# Reshaping a minibinder against a DUF1883 protein

The target is a DUF1883 domain-containing protein from Actinomycetes, possibly just one domain of it: MDHLYFNLGSVAGGACFEVELRGSAARVCLMDDDEYQAYLDGDAYEYYGGFYDFSPVELEVPYDGYWYLVIDSNGRRVKVRVAQIFDD

The starting design is a 93-residue minibinder: RRRRRPNPLSIWVERRNRTDVPLTVEGTRNPGNPYIVTFTVNVDGDILTIIIDLSDVDDGETVTLEYVVGDYDLTVTVDRDGDEVEIVIELTQ

Computed backbone of the complex, before any changes:
């Protein structure tokens, strides 16, 4: 599978991540570990996110789990930065 | 009030695949040491783990790491400009 991804680890539902993109639009997907495995296997999978042609993008983890953030720009060049966002 | 977790470095990652085989790159930062970045790189099923200590990359420095994976060359370029780091992982044949 031809993608860039970030291992977010164990995160609580409600955790928010900011994704910054430079250079190109990209598909940005949050997947828990089961959905990520399905994605790798070419099986049906679910994700949270979508296709973005703007930056920054904020995504919220919908439930506790082990999560991955997957970036797929369909071969286009894109620089990606990911940071977790916290409320005080 | 929303804020990012404090980090000494702003790290940007780019994956460049100039071949016809799949290139998958996982990026992970060490939560205990913000200067350590680990990449797990999968080149058409061949897996390579690259650990980079960004404290070894000086302000204004560009470091190039080169690997051979099967019939392909993998280049990791780390460019540091102050607190901003750009890392390009490129696969060529």
């Amino acid at each position: 599978m031809d993608h860039l991804y970030f291992n977010l680890g164990s995160v609580a539902g409600g955790a928010c991540f900011e994704v910054e993109l430079r250079g190109s639009a990209a598909r940005v997907c949050l997947m828990d570990d089961d959905e990520y495995q399905a994605y790798l296997d070419g099986d049906a999978y679910e994700y949270y996110g979508g296709f973005y042609d703007f930056s920054p993008v904020e995504l919220e983890v919908p439930y506790d789990g082990y999560w991955y953030l997957v970036i797929d720009s369909n071969g286009r060049r894109v620089k990606v930065r990911v940071a977790q966002i916290f409320d005080d | 009030r929303r804020r990012r977790r404090p980090n000494p470095l702003s790290i940007w990652v780019e994956r460049r695949n100039r071949t016809d085989v799949p290139l998958t790159v996982e990026g992970t930062r060490n939560p205990g040491n913000p200067y350590i970045v680990t990449f797990t790189v999968n080149v058409d099923g061949d897996i390579l783990t690259i650990i980079i200590d960004l404290s070894d990359v000086d302000d204004g420095e560009t470091v190039t790491l080169e690997y051979v994976v099967g019939d392909y060359d993998l280049t990791v370029t780390v460019d540091r400009d102050g607190d901003e780091v750009e890392i390009v992982i490129e696969l060529t044949q």

The site consists mostly of strands and loops near the two ends of the target chain. The binder's first strand pairs with the backbone of target Val80, beside the positively charged Arg77, Lys79 and Arg81. Its second strand runs along target His3, Tyr5 and Asn7, and both strands touch target Leu4. An arginine-rich tail at the binder's N-terminus reaches toward acidic target residues, including Glu18, Glu20 and Asp88.

All structures and binding effects here are computed, and none has been tested experimentally. Each mutant is made from, and compared with, the best design so far, called the reference.

## 1. Glutamate 14 to valine, asparagine 17 to tyrosine

The sequence containing these changes is predicted to bind the target far more loosely. In the reference, binder Glu14 forms salt bridges with target Arg77 and Lys79, while binder Asn17 hydrogen-bonds to target Asp2.

Valine cannot pair with a charge, and tyrosine is much bulkier than asparagine, so either change could be responsible. The mutant cannot be placed reliably on the target, leaving its contacts unknown. The starting design remains the reference.

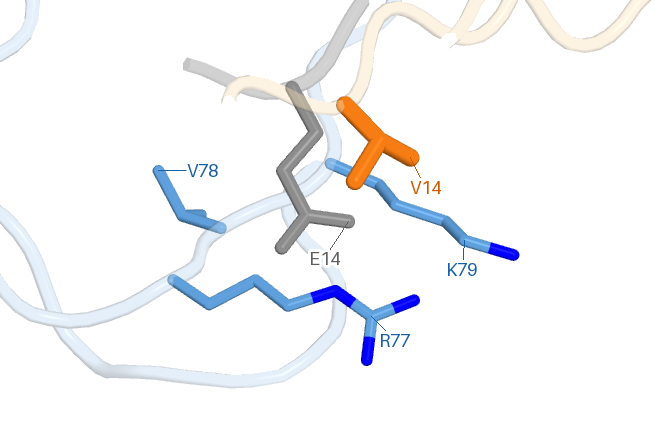
Glutamate 14 to valine, with the old side chain in gray, the new one in orange, and target Arg77, Val78 and Lys79 in blue. Here and below, any dashes link polar atoms that lie close in one sampled model; a bond that most other predictions lack is treated as absent in the text.

## 2. Arginine 4 to methionine, arginine 16 to glutamate

This pair of changes is roughly neutral for predicted binding. Binder Met4 still touches target Glu18 and Ala83 but gives up the arginine's salt bridges to Glu18 and Glu20. Binder Glu16 forms a salt bridge with target Arg77, where Arg16 sits among like charges.

Elsewhere, binder Glu84 loses its bridge to target Arg22. The gains and losses may cancel, and neither change is kept.

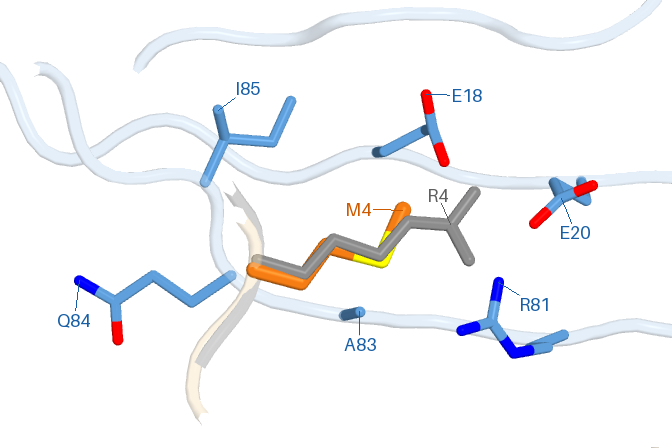
Arginine 4 to methionine, with target residues including Glu18, Glu20, Arg81 and Ala83.

## 3. Asparagine 17 to lysine, threonine 24 to isoleucine

With these changes, the modelled interaction is reinforced. Binder Lys17 lies against target Asp2 and replaces a hydrogen bond with a salt bridge, although binder Arg15 loses its own bridge to that residue. Binder Ile24 gives up threonine's hydrogen bond to the backbone of target Met1 but stays against His3 and Tyr5.

Lysine plausibly suits the acidic partner, and isoleucine the rings, but their contributions cannot be separated. Both enter the reference.

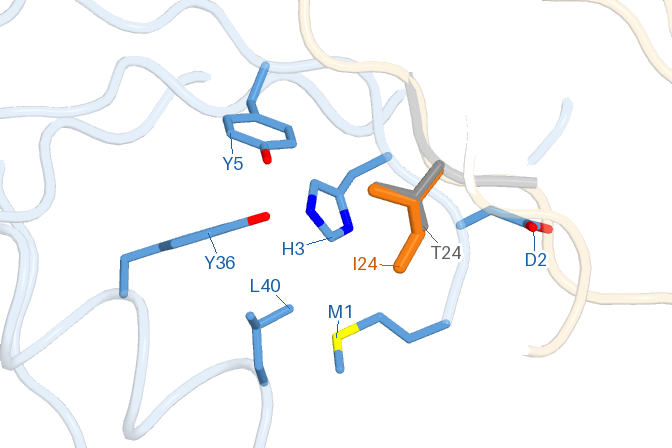
Threonine 24 to isoleucine, with target residues including Met1, His3, Tyr5 and Tyr36.

## 4. Leucine 23 to phenylalanine

The sequence containing this change is expected to bind more tightly. Binder residue 23 hydrogen-bonds through its backbone to target Asp2 both before and after, and the ring finds no new partner on the target.

Binder Arg15 regains its salt bridge to Asp2, so the effect may be indirect, but the contacts at position 23 do not explain it. Phe23 is carried forward.

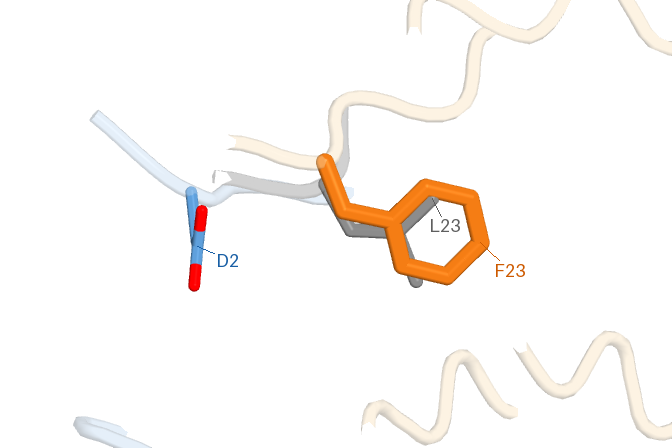
Leucine 23 to phenylalanine, beside target Asp2.

## 5. Valine 25 to arginine

This change badly hurts predicted binding. In the reference, binder Val25 pairs its backbone with target His3 and Tyr5 and rests against Leu4. The mutant yields no trustworthy bound arrangement.

A long, charged side chain probably fits poorly at this nonpolar spot and may disrupt the strand pairing around it. Val25 stays.

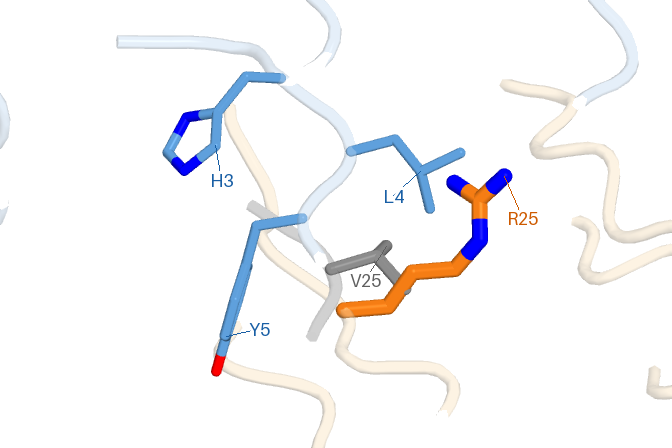
Valine 25 to arginine, with target His3, Leu4 and Tyr5.

## 6. Arginine 4 to tryptophan, arginine 16 to glutamine

Due to these changes, the computed interaction is severely undermined. Binder Trp4 has no lasting contact with the target, so the salt bridges to target Glu18 and Glu20 go unreplaced. Binder Gln16 still touches target Arg77, while binder Ser10 loses its close fit against target Arg81.

Losing the bridges is unlikely to be the whole story, since mutant 2 loses them too. Tryptophan's bulk may matter, though this pair does not isolate it. The reference is unchanged.

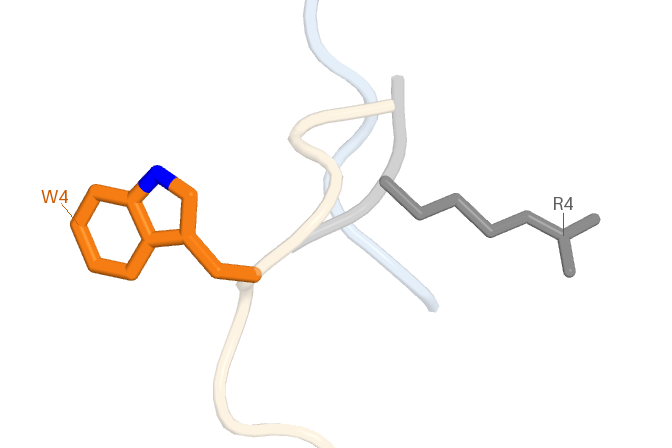
Arginine 4 to tryptophan, with the old binder laid onto the new pose and no target residue near enough to draw.

## 7. Serine 10 to aspartate

The sequence with aspartate here is predicted to bind more tightly. Binder Ser10 touches target Arg81 and hydrogen-bonds to it. Asp10 keeps the contact and forms a salt bridge.

A short, negatively charged side chain seems a good match for this positive stretch of the target. Asp10 joins the reference.

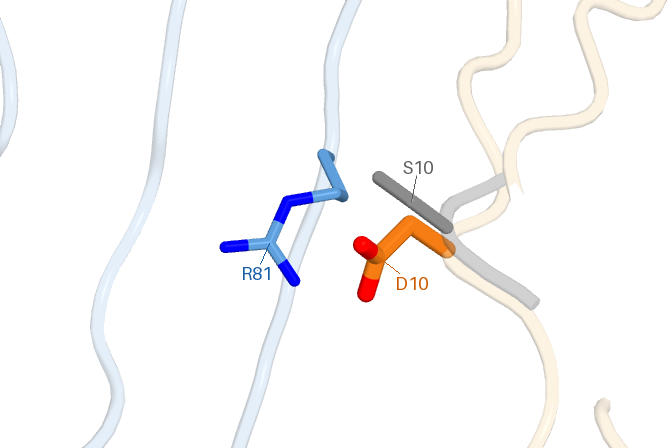
Serine 10 to aspartate, beside target Arg81.

## 8. Aspartate 10 to serine, tryptophan 12 to phenylalanine

Together, these changes are about neutral for modelled binding. Back as serine, binder residue 10 loses its salt bridge and only grazes target Arg81. Binder Phe12 keeps tryptophan's contacts with target Glu20, Arg22, Lys79 and Arg81, but no longer reaches Val80.

Since the serine undoes a favorable change, the even result suggests that phenylalanine compensates. The pair is not adopted.

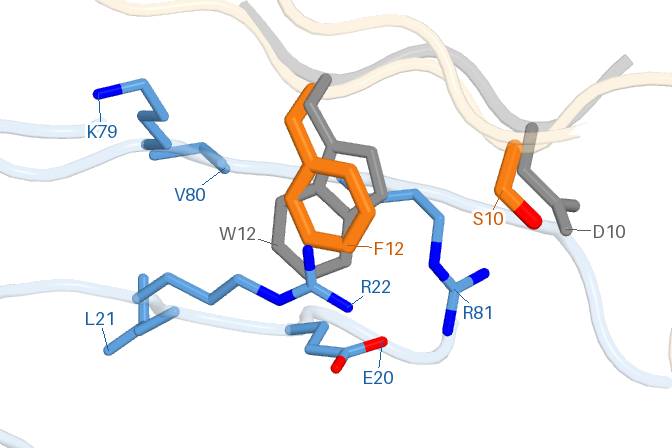
Tryptophan 12 to phenylalanine and aspartate 10 to serine, with target residues including Glu20, Arg22, Lys79 and Arg81.

## 9. Tryptophan 12 to phenylalanine

With this change alone, the predicted interaction is strengthened. Binder Phe12 again sits among target Glu20, Arg22, Lys79 and Arg81 and lets go of Val80. The smaller ring may fit more comfortably between these long side chains.

The contacts do not account for the gain, as the salt bridges from binder Arg4 to target Glu20 and from binder Asp10 to target Arg81 both disappear. Even so, comparison with mutant 8 favors aspartate over serine at position 10. The reference now carries both Asp10 and Phe12.

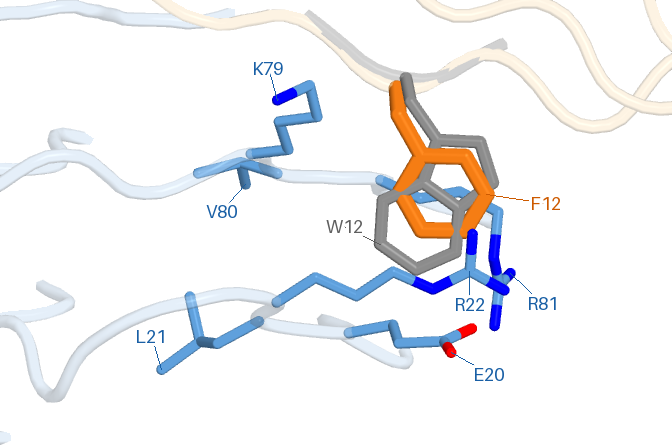
Tryptophan 12 to phenylalanine, with target Glu20 to Arg22 and Lys79 to Arg81.

## 10. Glycine 27 to valine

The sequence containing this valine is computed to bind more tightly. Binder Val27 preserves glycine's backbone hydrogen bonds with target Tyr5 and Asn7 and adds a contact with the ring of Phe6.

Valine also favors a strand conformation much more than glycine does, so it may both steady the pairing and cover nonpolar surface. This mutant becomes the reference.

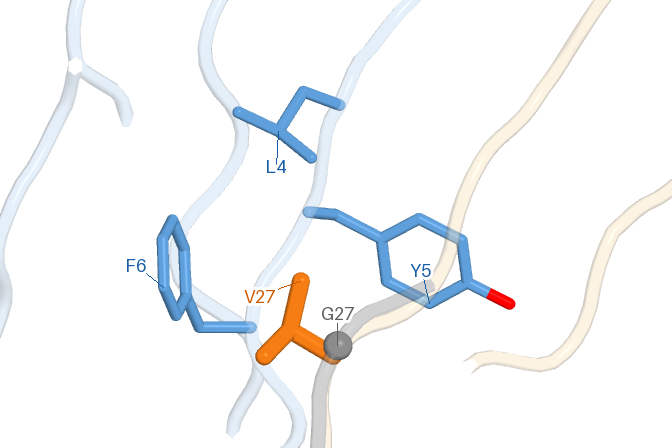
Glycine 27 to valine, with target Leu4, Tyr5 and Phe6.

## 11. Arginine 16 to glutamine

This change makes little difference to predicted binding. Binder Arg16 leans on target Arg77, close to the positive charges of both Arg77 and Lys79. Gln16 removes that possible repulsion but also most of the contact, and it is not kept.

The result points to Trp4 as the likelier cause of the drop in mutant 6, although the reference has changed since then.

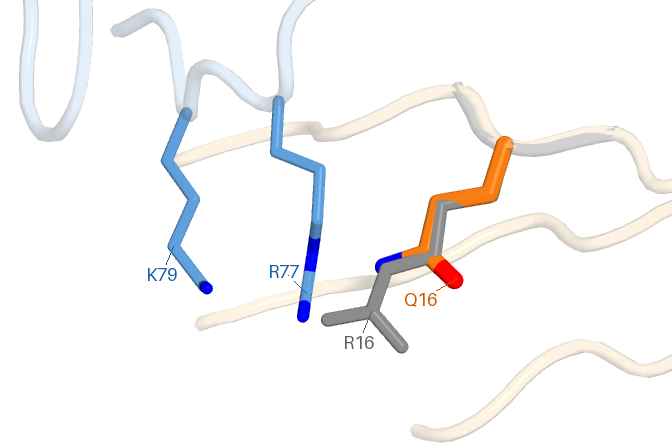
Arginine 16 to glutamine, with target Arg77 and Lys79.

## 12. Arginine 1 to asparagine, arginine 16 to isoleucine

These changes leave the modelled interaction largely undisturbed. Binder residue 1 only brushes target Asp87 and Asp88 in either form. Binder Ile16 stays against target Arg77 without bringing a like charge.

New contacts from binder Glu14 to target Arg77 and from binder Arg15 to target His3 bring no clear benefit. The reference stands.

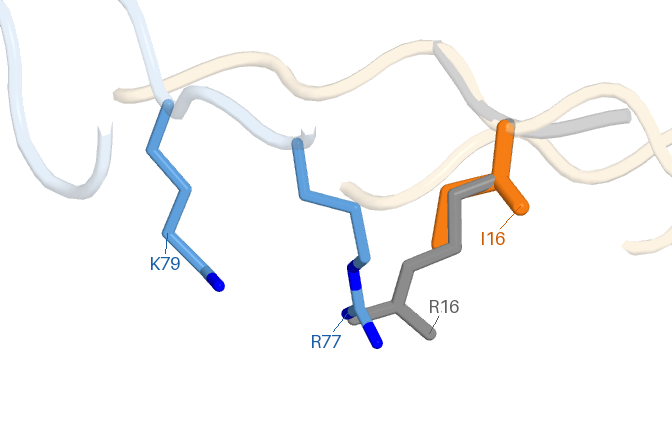
Arginine 16 to isoleucine, with target Arg77 and Lys79.

## 13. Isoleucine 11 to leucine, glutamate 26 to leucine

The sequence containing both leucines is expected to bind about as tightly as the reference. Binder residue 11 stays at the fringe of target Val80 and Arg81. Binder Leu26 loses glutamate's hydrogen bond to target Asn7, still touches Tyr5 and Asn7, and now reaches Phe6 and Tyr68.

Wider nonpolar contact may simply offset the lost polar bond. Neither change is carried forward.

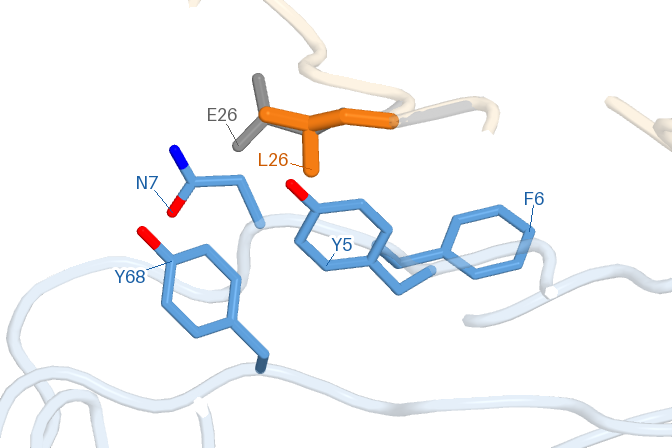
Glutamate 26 to leucine, with target Tyr5, Phe6, Asn7 and Tyr68.

## 14. Glutamate 14 to arginine, valine 21 to leucine

This pair of changes greatly hurts computed binding. Binder Arg14 lies against target Arg77, Val78 and Lys79, but glutamate's salt bridges are gone and a positive charge now sits beside Arg77. Binder residue 21 hardly meets target Asp2 before or after.

The charge reversal is the likelier cause and agrees with mutant 1, though neither mutant changes position 14 alone. Both changes are dropped.

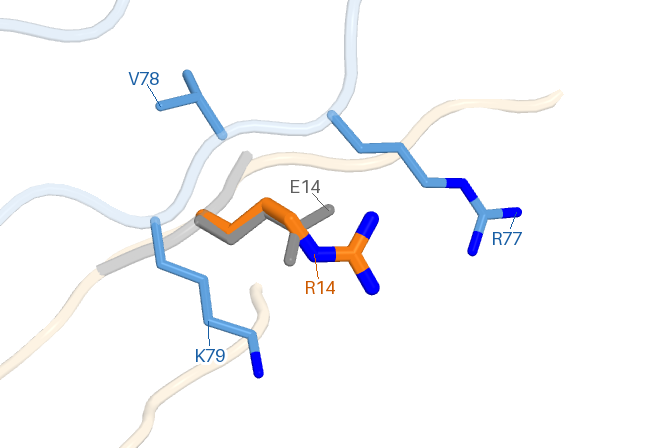
Glutamate 14 to arginine, with target Arg77, Val78 and Lys79.

## 15. Arginine 1 to asparagine

With this change, the predicted interaction is essentially undisturbed. Binder Arg1 skims target Asp87 and Asp88, whereas Asn1 settles against Asp88.

Chain ends are often mobile, which may be why a closer contact between them counts for little. The reference keeps Arg1.

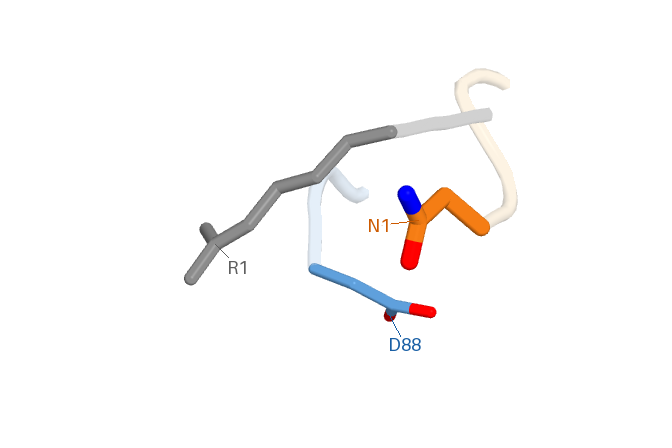
Arginine 1 to asparagine beside target Asp88, with the old binder laid onto the new pose.

## 16. Threonine 40 to valine

The sequence containing this change is modelled to bind with much the same tightness. Position 40 lies in the binder's third strand, and neither residue makes a persistent contact with the target.

Replacing a hydroxyl with a methyl group preserves the side chain's shape and apparently matters little here. Thr40 stays.

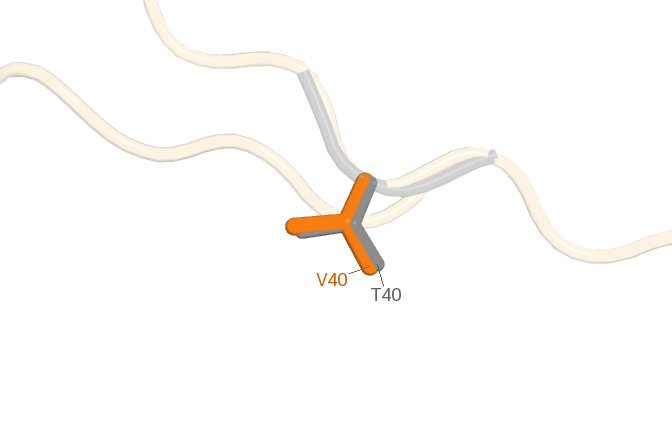
Threonine 40 to valine, with no target residue near enough to draw.

## 17. Arginine 15 to serine

This change is close to neutral for predicted binding. Binder Arg15 touches target Asp2 in the reference, while the shorter Ser15 only grazes target Leu4.

Binder Glu14 gains a contact with target Arg77, and binder Phe23 a backbone hydrogen bond with target His3, which may make up for the loss. The change is not kept.

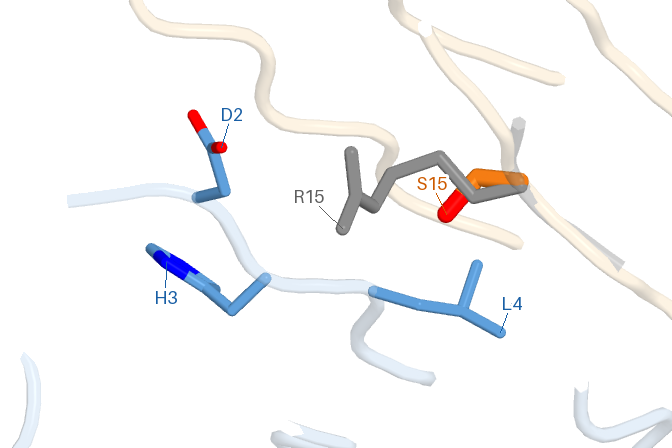
Arginine 15 to serine, with target Asp2, His3 and Leu4.

## The final design

The best design overall is mutant 10: RRRRRPNPLDIFVERRKRTDVPFIVEVTRNPGNPYIVTFTVNVDGDILTIIIDLSDVDDGETVTLEYVVGDYDLTVTVDRDGDEVEIVIELTQ

It differs from the start by Asp10, Phe12, Lys17, Phe23, Ile24 and Val27. Its predicted binding is far better than that of the starting design, and its interface is modelled with confidence.

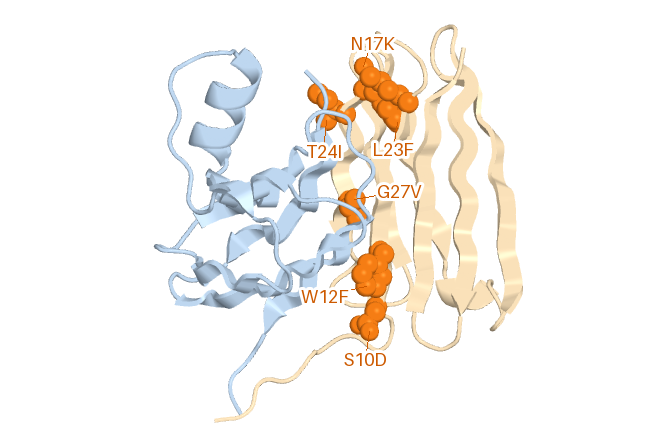
The final complex, with the target in pale blue, the binder in pale orange, and side chains that differ from the start as orange spheres.

## What this target wants

The predictions favor a binder whose strands pair with the target's backbone and bring compact nonpolar side chains to its N-terminal strand. Binder Val13, Val25 and Val27 do both, covering target Leu4 and Phe6, while binder Ile24 lies against target His3 and Tyr5. Phenylalanine is preferred to tryptophan at binder position 12 and to leucine at 23, though the contacts do not show why.

Around this core, the predictions favor complementary charges. That means acidic residues at binder positions 10 and 14, facing target Arg81, Arg77 and Lys79. Binder Lys17, whose gain comes jointly with Ile24, pairs with target Asp2, and the unvaried binder Glu84 and Glu86 pair with target Arg22. Binder positions 1, 11, 15, 16, 26 and 40 tolerate the changes tried, with no clear gain.

The clearest thing to avoid is arginine in place of binder Val25. Replacing binder Glu14 with valine or arginine, or putting tryptophan at position 4, also looks costly for predicted binding, though that evidence comes from paired changes.